# Tuning an antibody Fv against an ATP synthase alpha subunit domain

The target is an ATP synthase alpha subunit C-terminal domain-containing protein from leotiomyceta: MAVSDMVPLIFAGVNGLLDTIPVNKILSWEADLLAHLKSSHPEIQQTIEKEGQVSKETEAKLKETIVAFNKSFSA

The starting binder is an antibody Fv: VH: EVQLVESGGGLVQPGGSLRLSCAASGFTSRVYLQHWVRQAPGKGLEWVAEFLNILSSTYYADSVKGRFTISADTSKNTAYLQMNSLRAEDTAVYYCARDPGYTPSVLGFFLIEYWGQGTLVTVSS VL: DIQMTQSPSSLSASVGDRVTITCRASQSISNALAWYQQKPGKAPKLLIYSASSLQSGVPSRFSGSRSGTDFTLTISSLQPEDFATYYCQQTRIGSRTFGQGTKVEIK

Predicted starting complex, target first:
């Protein structure tokens, strides 16, 4: 698993963004989020790979993206 | 073989300082959570601090904020806990622990899977 | 910090008994709860994560459950090796508060 895949998942856990996701759906949530990032927000993952560290700007974008994704995932 | 070995414990007077070390071996993941957990004699477990390396994030229990600093030296595979302004209530066995971050799921990342044997810190006049 | 209130503080039971230990979180933590076993002189051992998931190598007599902010560890048939102290821990990164512990004594 690439760093650019691991970081969004860990970020969600650290920031409590998984609180509404059932445990039995976490694996599908992971797969769907990563697919969403690759298709709709590839710049986020590209920045993470290039910099090797997550800036406050990237954290804010990532949080916004995951929160929006979770609304559609839970619906 | 994965291993965590604490060192640096000892007797120190109130108000003093001590630095604990946690030598890690056998871990290969680029992403990990490093923890310190303490247990006062005859008492329960208390989480003290953690460091998430990829985000350079540090977190502390309220009881130690402003006095303790967690850090790491990746070239030596070693984590540290700098303890300042020590108090009698800081007397405990200090464990370092790690979630190695190499599982394919966030479910595995929330675990404290590996623990050291602990090092004793005694704060007494 | 989120407080974890664990009960009872100790219990005595016979081999074969069903043992139940509870933790209550002071606010919602979803399923971010782990259970640990600690034997005297040893570091803790992870039993249950995400409230109900059994860690690899842990006997199936151990189980965990959640109802709202109430969490339960159950040992379905107590064995002599289960003499230990058990801790719950809320597991959100950045605040990993432990319960006070439950000492299980075998009669």

The site is mostly helical, with a hydrophobic patch (target Met6, Val7, Leu9, Ile10, Phe11, Val14), acidic residues (target Asp19, Glu30) and a loop carrying target Val54. Numbering is sequential along each chain, not by antibody convention. All structures and binding effects here are computed predictions, not experimental findings.

Each variant is compared with the parent sequence, the best design so far, which stays unless a replacement is stated.

## Variant 1

Q: Heavy-chain Leu55 (CDR-H2) rests on target Phe11 and Val54. Heavy-chain Val106 (CDR-H3) meets target Leu9 and Leu18, its backbone bonding to Glu30. Which way does Leu55Phe + Val106Ile push binding?

A: Sharply upward, as predicted, so this becomes the parent sequence. Phe55 adds target Val7 and Glu59, while Ile106 adds packing against target Ile10 and Glu30. Larger nonpolar side chains probably fill the site better, though their shares are unknown.

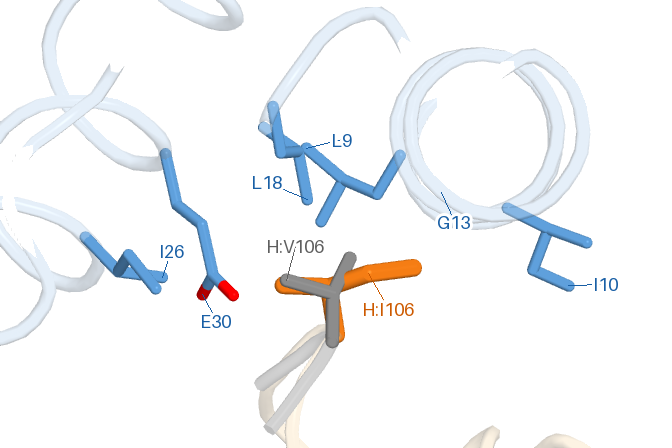
Heavy-chain Val106Ile near target Leu9, Ile10, Leu18 and Glu30, with the old side chain gray, the new orange and the target blue. The close-ups each come from a single predicted structure, whose polar contacts are dashed; the text counts only contacts that most of the models share.

## Variant 2

Q: Heavy-chain Ile54 lies against target Val7 and Val54, heavy-chain Ser105 grazes target Leu27 and Glu30, and light-chain Asn31 meets target Val23. What's the verdict on heavy-chain Ile54Leu + Ser105Val + light-chain Asn31Glu?

A: Unfavorable: weaker predicted binding. The binder shifts. Val105 reaches target Leu9 and Glu31 keeps target Val23, but Leu54 retains only a backbone hydrogen bond to target Val54. Its different branching may fit less snugly.

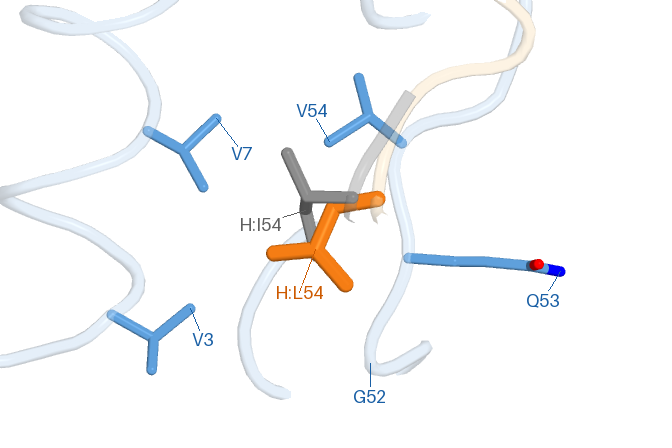
Heavy-chain Ile54Leu near target Val7 and Val54.

## Variant 3

Q: Heavy-chain Ser57 has no stable target contact. Does Ser57Lys damage the interface?

A: Yes, modelled binding suffers. Lys57 only brushes target Glu59, while heavy-chain Ile54 and Ile106 lose some packing, perhaps a cost that so faint a contact cannot repay.

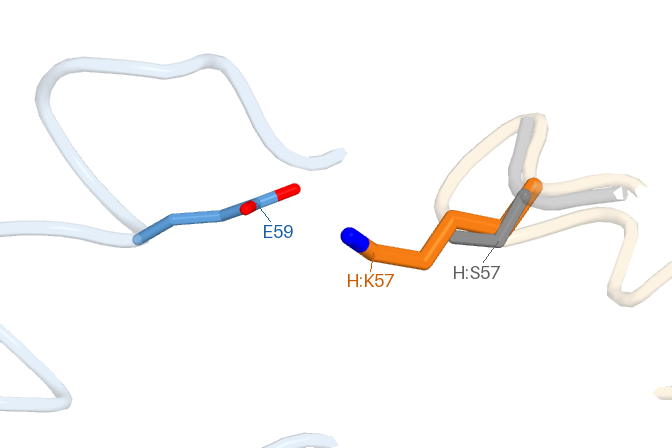
Heavy-chain Ser57Lys near target Glu59.

## Variant 4

Q: Heavy-chain Arg30 touches target Val3, bonds to the Glu49 and Glu51 backbone and forms a salt bridge with Glu49. Heavy-chain Gly101 skims target Met6, and Ser105 skims target Leu27 and Glu30. With Arg30Thr + Gly101Glu + Ser105Gly, would the binder hold more firmly?

A: No, less firmly, by prediction. Thr30 only grazes target Val3, Glu101 finds no partner, and Gly105's backbone bonds to target Glu30. Heavy-chain Leu52, Ile54 and Ile106 lose hydrophobic contacts, possibly explaining the decline.

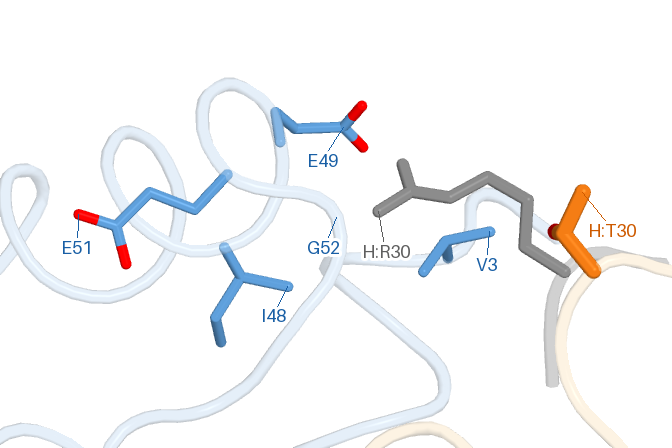
Heavy-chain Arg30Thr near target Val3, Glu49 and Glu51.

## Variant 5

Q: Heavy-chain Phe109 covers target Met6 and Ile10, while heavy-chain Leu111 and light-chain Ala32 lack steady contacts. Where does heavy-chain Phe109Tyr + Leu111Ala + light-chain Ala32Tyr take binding?

A: Upward in the prediction, giving a new parent sequence. Tyr109 preserves the aromatic packing, Ala111 stays clear, and Tyr32 brushes target Gly13, Leu18 and Asp19. Heavy-chain Tyr102 gains a hydrogen bond to target Glu30. Broader coverage may help, but no mutation is isolated.

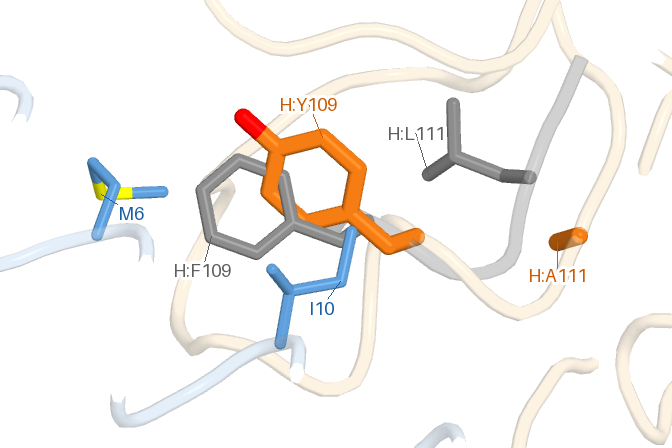
Heavy-chain Phe109Tyr + Leu111Ala with target Met6 and Ile10.

## Variant 6

Q: Light-chain Ser30 touches target Asp19, Asn31 touches target Val23, and Arg92 forms a salt bridge with target Asp19. What's the verdict on light-chain Ser30Met + Asn31Arg + Arg92Asp?

A: Very unfavorable: much weaker predicted binding. Arg31 gains hydrogen bonds to the backbone of target Leu18 and Ile21, but Met30 hardly reaches target Asp19 and Asp92 loses the bridge. Charge reversal near an acid is a plausible cause.

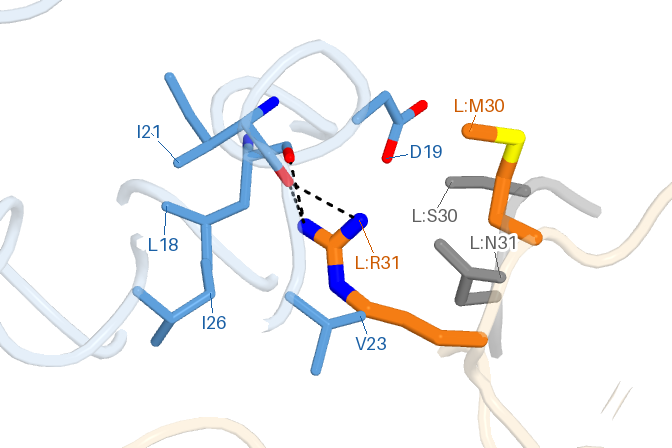
Light-chain Ser30Met + Asn31Arg near target Leu18, Asp19, Ile21 and Val23.

## Variant 7

Q: Heavy-chain Phe55 nestles against target Val7, Phe11, Val54 and Glu59. Does Phe55Asn damage the interface?

A: Yes, computed binding suffers. The binder docks differently, with Asn55 against target Leu9 and hydrogen-bonded to Glu30. A small polar amide probably cannot anchor the original hydrophobic patch.

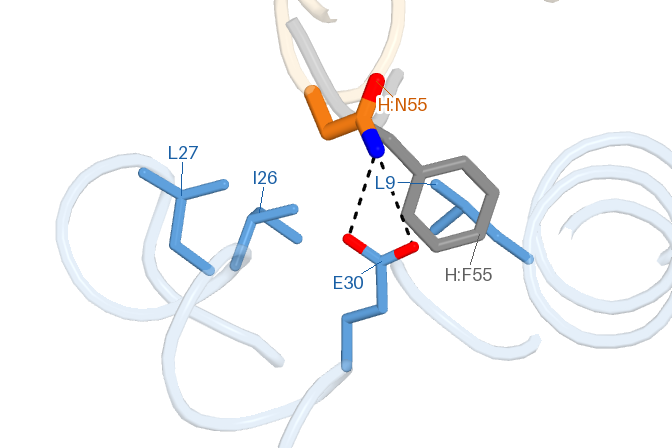
Heavy-chain Phe55Asn near target Leu9 and Glu30, with the old binder overlaid on the new pose.

## Variant 8

Q: Heavy-chain Ile106 meets target Leu9, Ile10 and Glu30. Light-chain Asn31 touches target Val23, and Tyr32 brushes target Gly13, Leu18 and Asp19. Would heavy-chain Ile106Tyr + light-chain Asn31Phe + Tyr32Met tighten the grip?

A: No, the predicted grip is far looser. Phe31 adds target Ile26 and Met32 loses contact. Tyr106 meets only target Ile26 and gives up the backbone bond to Glu30, suggesting its ring is too bulky.

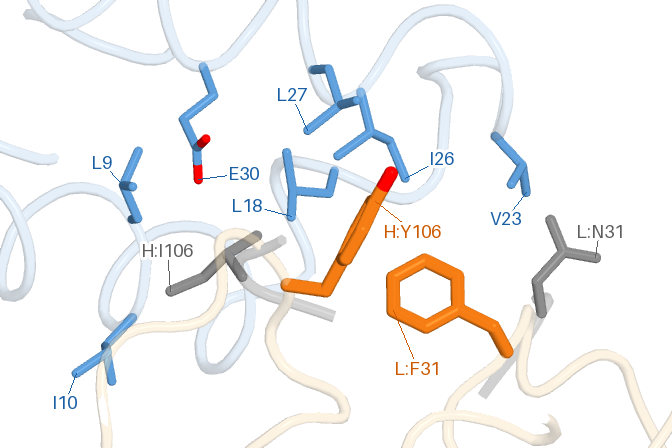
Heavy-chain Ile106Tyr + light-chain Asn31Phe near target Leu9, Val23, Ile26 and Glu30.

## Variant 9

Q: Light-chain Ile93 (CDR-L3) leans on target Val14. Which way does Ile93Pro push binding?

A: Upward, by computation, and it enters the parent sequence. Pro93 keeps that contact, while heavy-chain Arg30 gains bonds to the backbone of target Ile48, Glu49 and Glu51. Proline restricts backbone motion and may steady the loop beside light-chain Arg92.

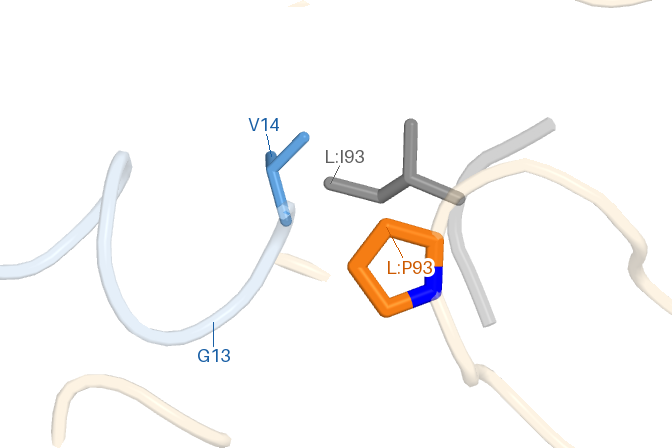
Light-chain Ile93Pro near target Gly13 and Val14.

## Variant 10

Q: Heavy-chain Ser29 and Ile112 lack steady contacts, and Pro104 grazes target Leu27 and Glu30. What's the verdict on Ser29Ile + Pro104Lys + Ile112Met?

A: Very unfavorable: predicted binding drops steeply. Ile29 and Met112 find no partners, and Lys104 only skims target Leu27. Heavy-chain Arg30 loses target Val3, Ile48 and Glu49, hinting at altered loop shape.

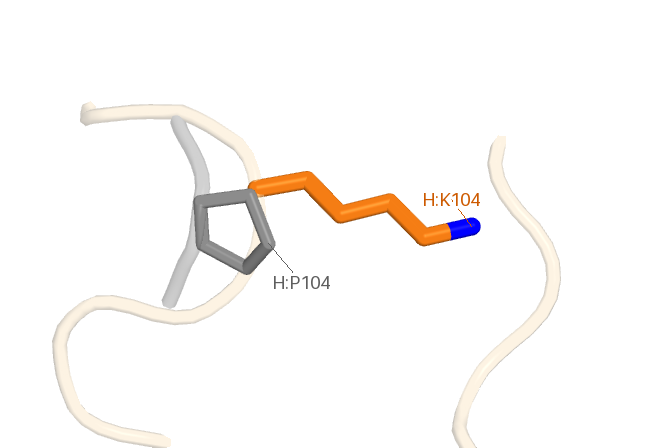
Heavy-chain Pro104Lys, with no target residue close enough to draw.

## Variant 11

Q: Heavy-chain Ser29 (CDR-H1) makes no lasting target contact. Does Ser29Ile alone damage the interface?

A: Yes, modelled binding suffers badly. Ile29 still has no partner, and neighboring Arg30 loses the same contacts. A bulky branched residue may distort the loop, and could by itself account for variant 10.

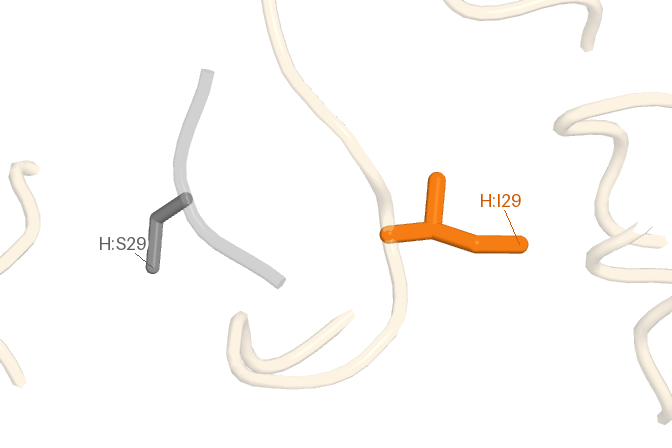
Heavy-chain Ser29Ile, with the old binder overlaid on the new pose and no target residue close enough to draw.

## Variant 12

Q: Heavy-chain Ser57 still lacks a steady contact. With Ser57Lys in the present parent sequence, would the binder hold more firmly?

A: No, about as firmly, by prediction. Lys57 forms a salt bridge with target Glu59 but sits near target Lys56, so attraction and repulsion may cancel. Neither background benefits from lysine here.

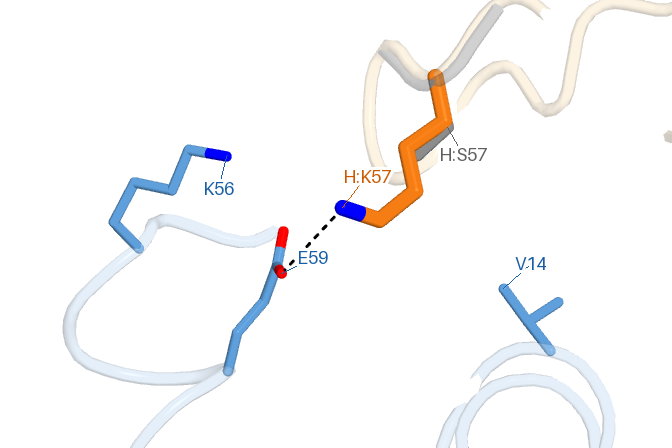
Heavy-chain Ser57Lys near target Lys56 and Glu59.

## Variant 13

Q: Heavy-chain Ser56 hydrogen-bonds to target Gln53, and light-chain Arg92 pairs with target Asp19. Where does heavy-chain Ser56Val + light-chain Arg92Ser take binding?

A: Steeply downward in the prediction. The binder shifts, Val56 loses contact, and Ser92 merely grazes target Val3. Both polar links disappear, and either loss could matter.

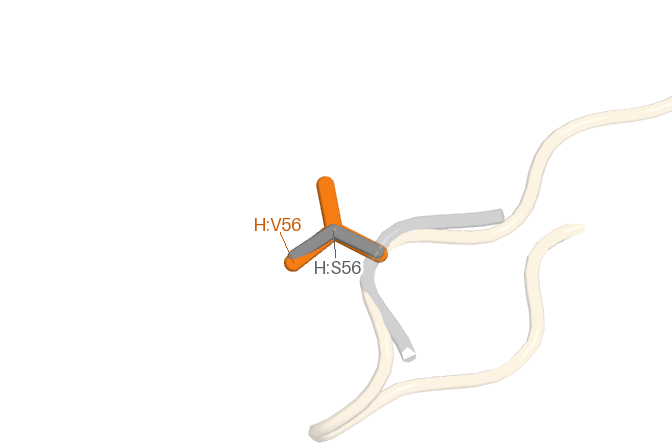
Heavy-chain Ser56Val, with the old binder overlaid on the new pose and no target residue close enough to draw.

## Variant 14

Q: Light-chain Arg92 offers its positive charge to target Asp19. What's the verdict on Arg92Tyr alone?

A: Very unfavorable: much weaker computed binding. Tyr92 makes no stable contact. A neutral ring apparently cannot replace the salt bridge, whose loss also fits variants 6 and 13.

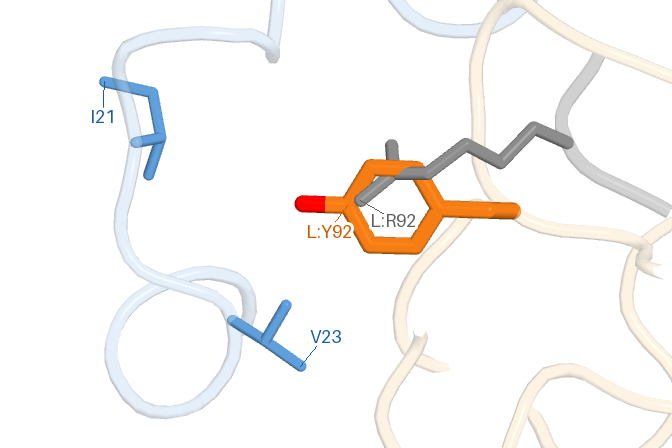
Light-chain Arg92Tyr near target Ile21 and Val23, with the old binder overlaid on the new pose.

## Variant 15

Q: Heavy-chain Arg30 rests on target Val3 and bonds to the backbone of Ile48, Glu49 and Glu51. Does Arg30Gly damage the interface?

A: No, predicted binding holds, and the parent sequence stays. Gly30 just skims target Val3, while heavy-chain Ile54 gains contacts with target Gln53. Arg30's bonds look dispensable, so losing them in other variants may be more symptom than cause.

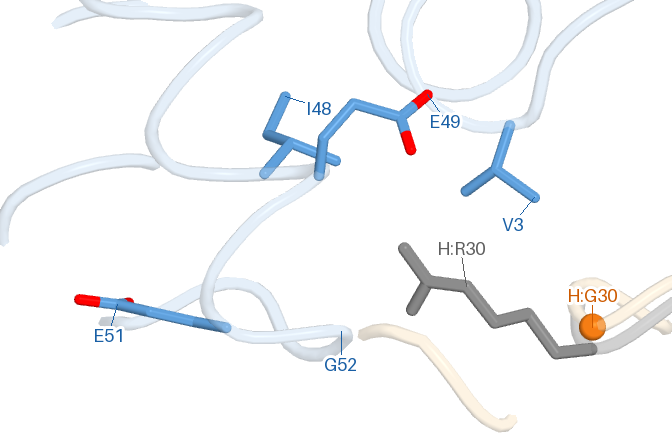
Heavy-chain Arg30Gly near target Val3, Ile48, Glu49 and Glu51.

## Variant 16

Q: Heavy-chain Asn53 brushes target Gln53, heavy-chain Phe55 meets target Val7, Phe11, Val54 and Glu59, and light-chain Arg92 pairs with target Asp19. Would heavy-chain Asn53Asp + Phe55Leu + light-chain Arg92Gln tighten the grip?

A: No, the modelled grip is far looser. Asp53's backbone bonds to target Gln53, but Leu55 loses target Val7 and Glu59, and Gln92 has no partner. The missing salt bridge could suffice, and thinner packing may contribute.

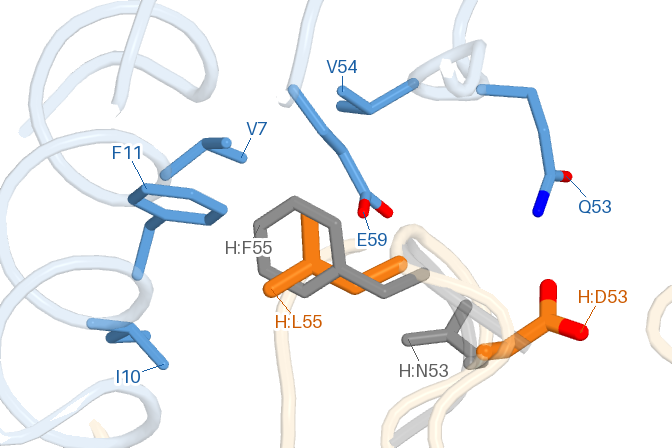
Heavy-chain Asn53Asp + Phe55Leu near target Val7, Phe11, Gln53 and Val54.

## What this target wants

Variant 9 is the best design, with far stronger predicted binding than the start and a confidently modelled interface. It carries heavy-chain Leu55Phe + Val106Ile + Phe109Tyr + Leu111Ala and light-chain Ala32Tyr + Ile93Pro.

Its sequence is: VH: EVQLVESGGGLVQPGGSLRLSCAASGFTSRVYLQHWVRQAPGKGLEWVAEFLNIFSSTYYADSVKGRFTISADTSKNTAYLQMNSLRAEDTAVYYCARDPGYTPSILGYFAIEYWGQGTLVTVSS VL: DIQMTQSPSSLSASVGDRVTITCRASQSISNYLAWYQQKPGKAPKLLIYSASSLQSGVPSRFSGSRSGTDFTLTISSLQPEDFATYYCQQTRPGSRTFGQGTKVEIK

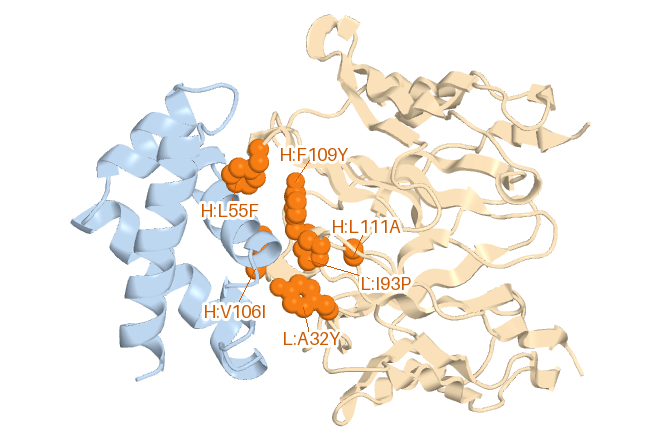
The whole final complex, with the target pale blue, the binder pale orange and side chains differing from the start as orange spheres.

The predictions favor well-fitted nonpolar side chains over the target's hydrophobic patch: heavy-chain Ile54 and aromatic Phe55 against target Val7 and Val54, branched Ile106 against target Leu9 and Ile10, and a ring at heavy-chain 109 over target Met6 and Ile10. The support for 54, 106 and 109 comes only from combined mutations. On the light chain, they favor positively charged Arg92 opposite target Asp19, with rigid Pro93 on target Val14.

They argue against replacing light-chain Arg92 with a neutral or acidic residue, putting a small polar side chain at heavy-chain 55, or enlarging heavy-chain Ser29 to isoleucine. Lysine at heavy-chain 57 brings no predicted gain, while heavy-chain Arg30 appears optional despite its hydrogen bonds.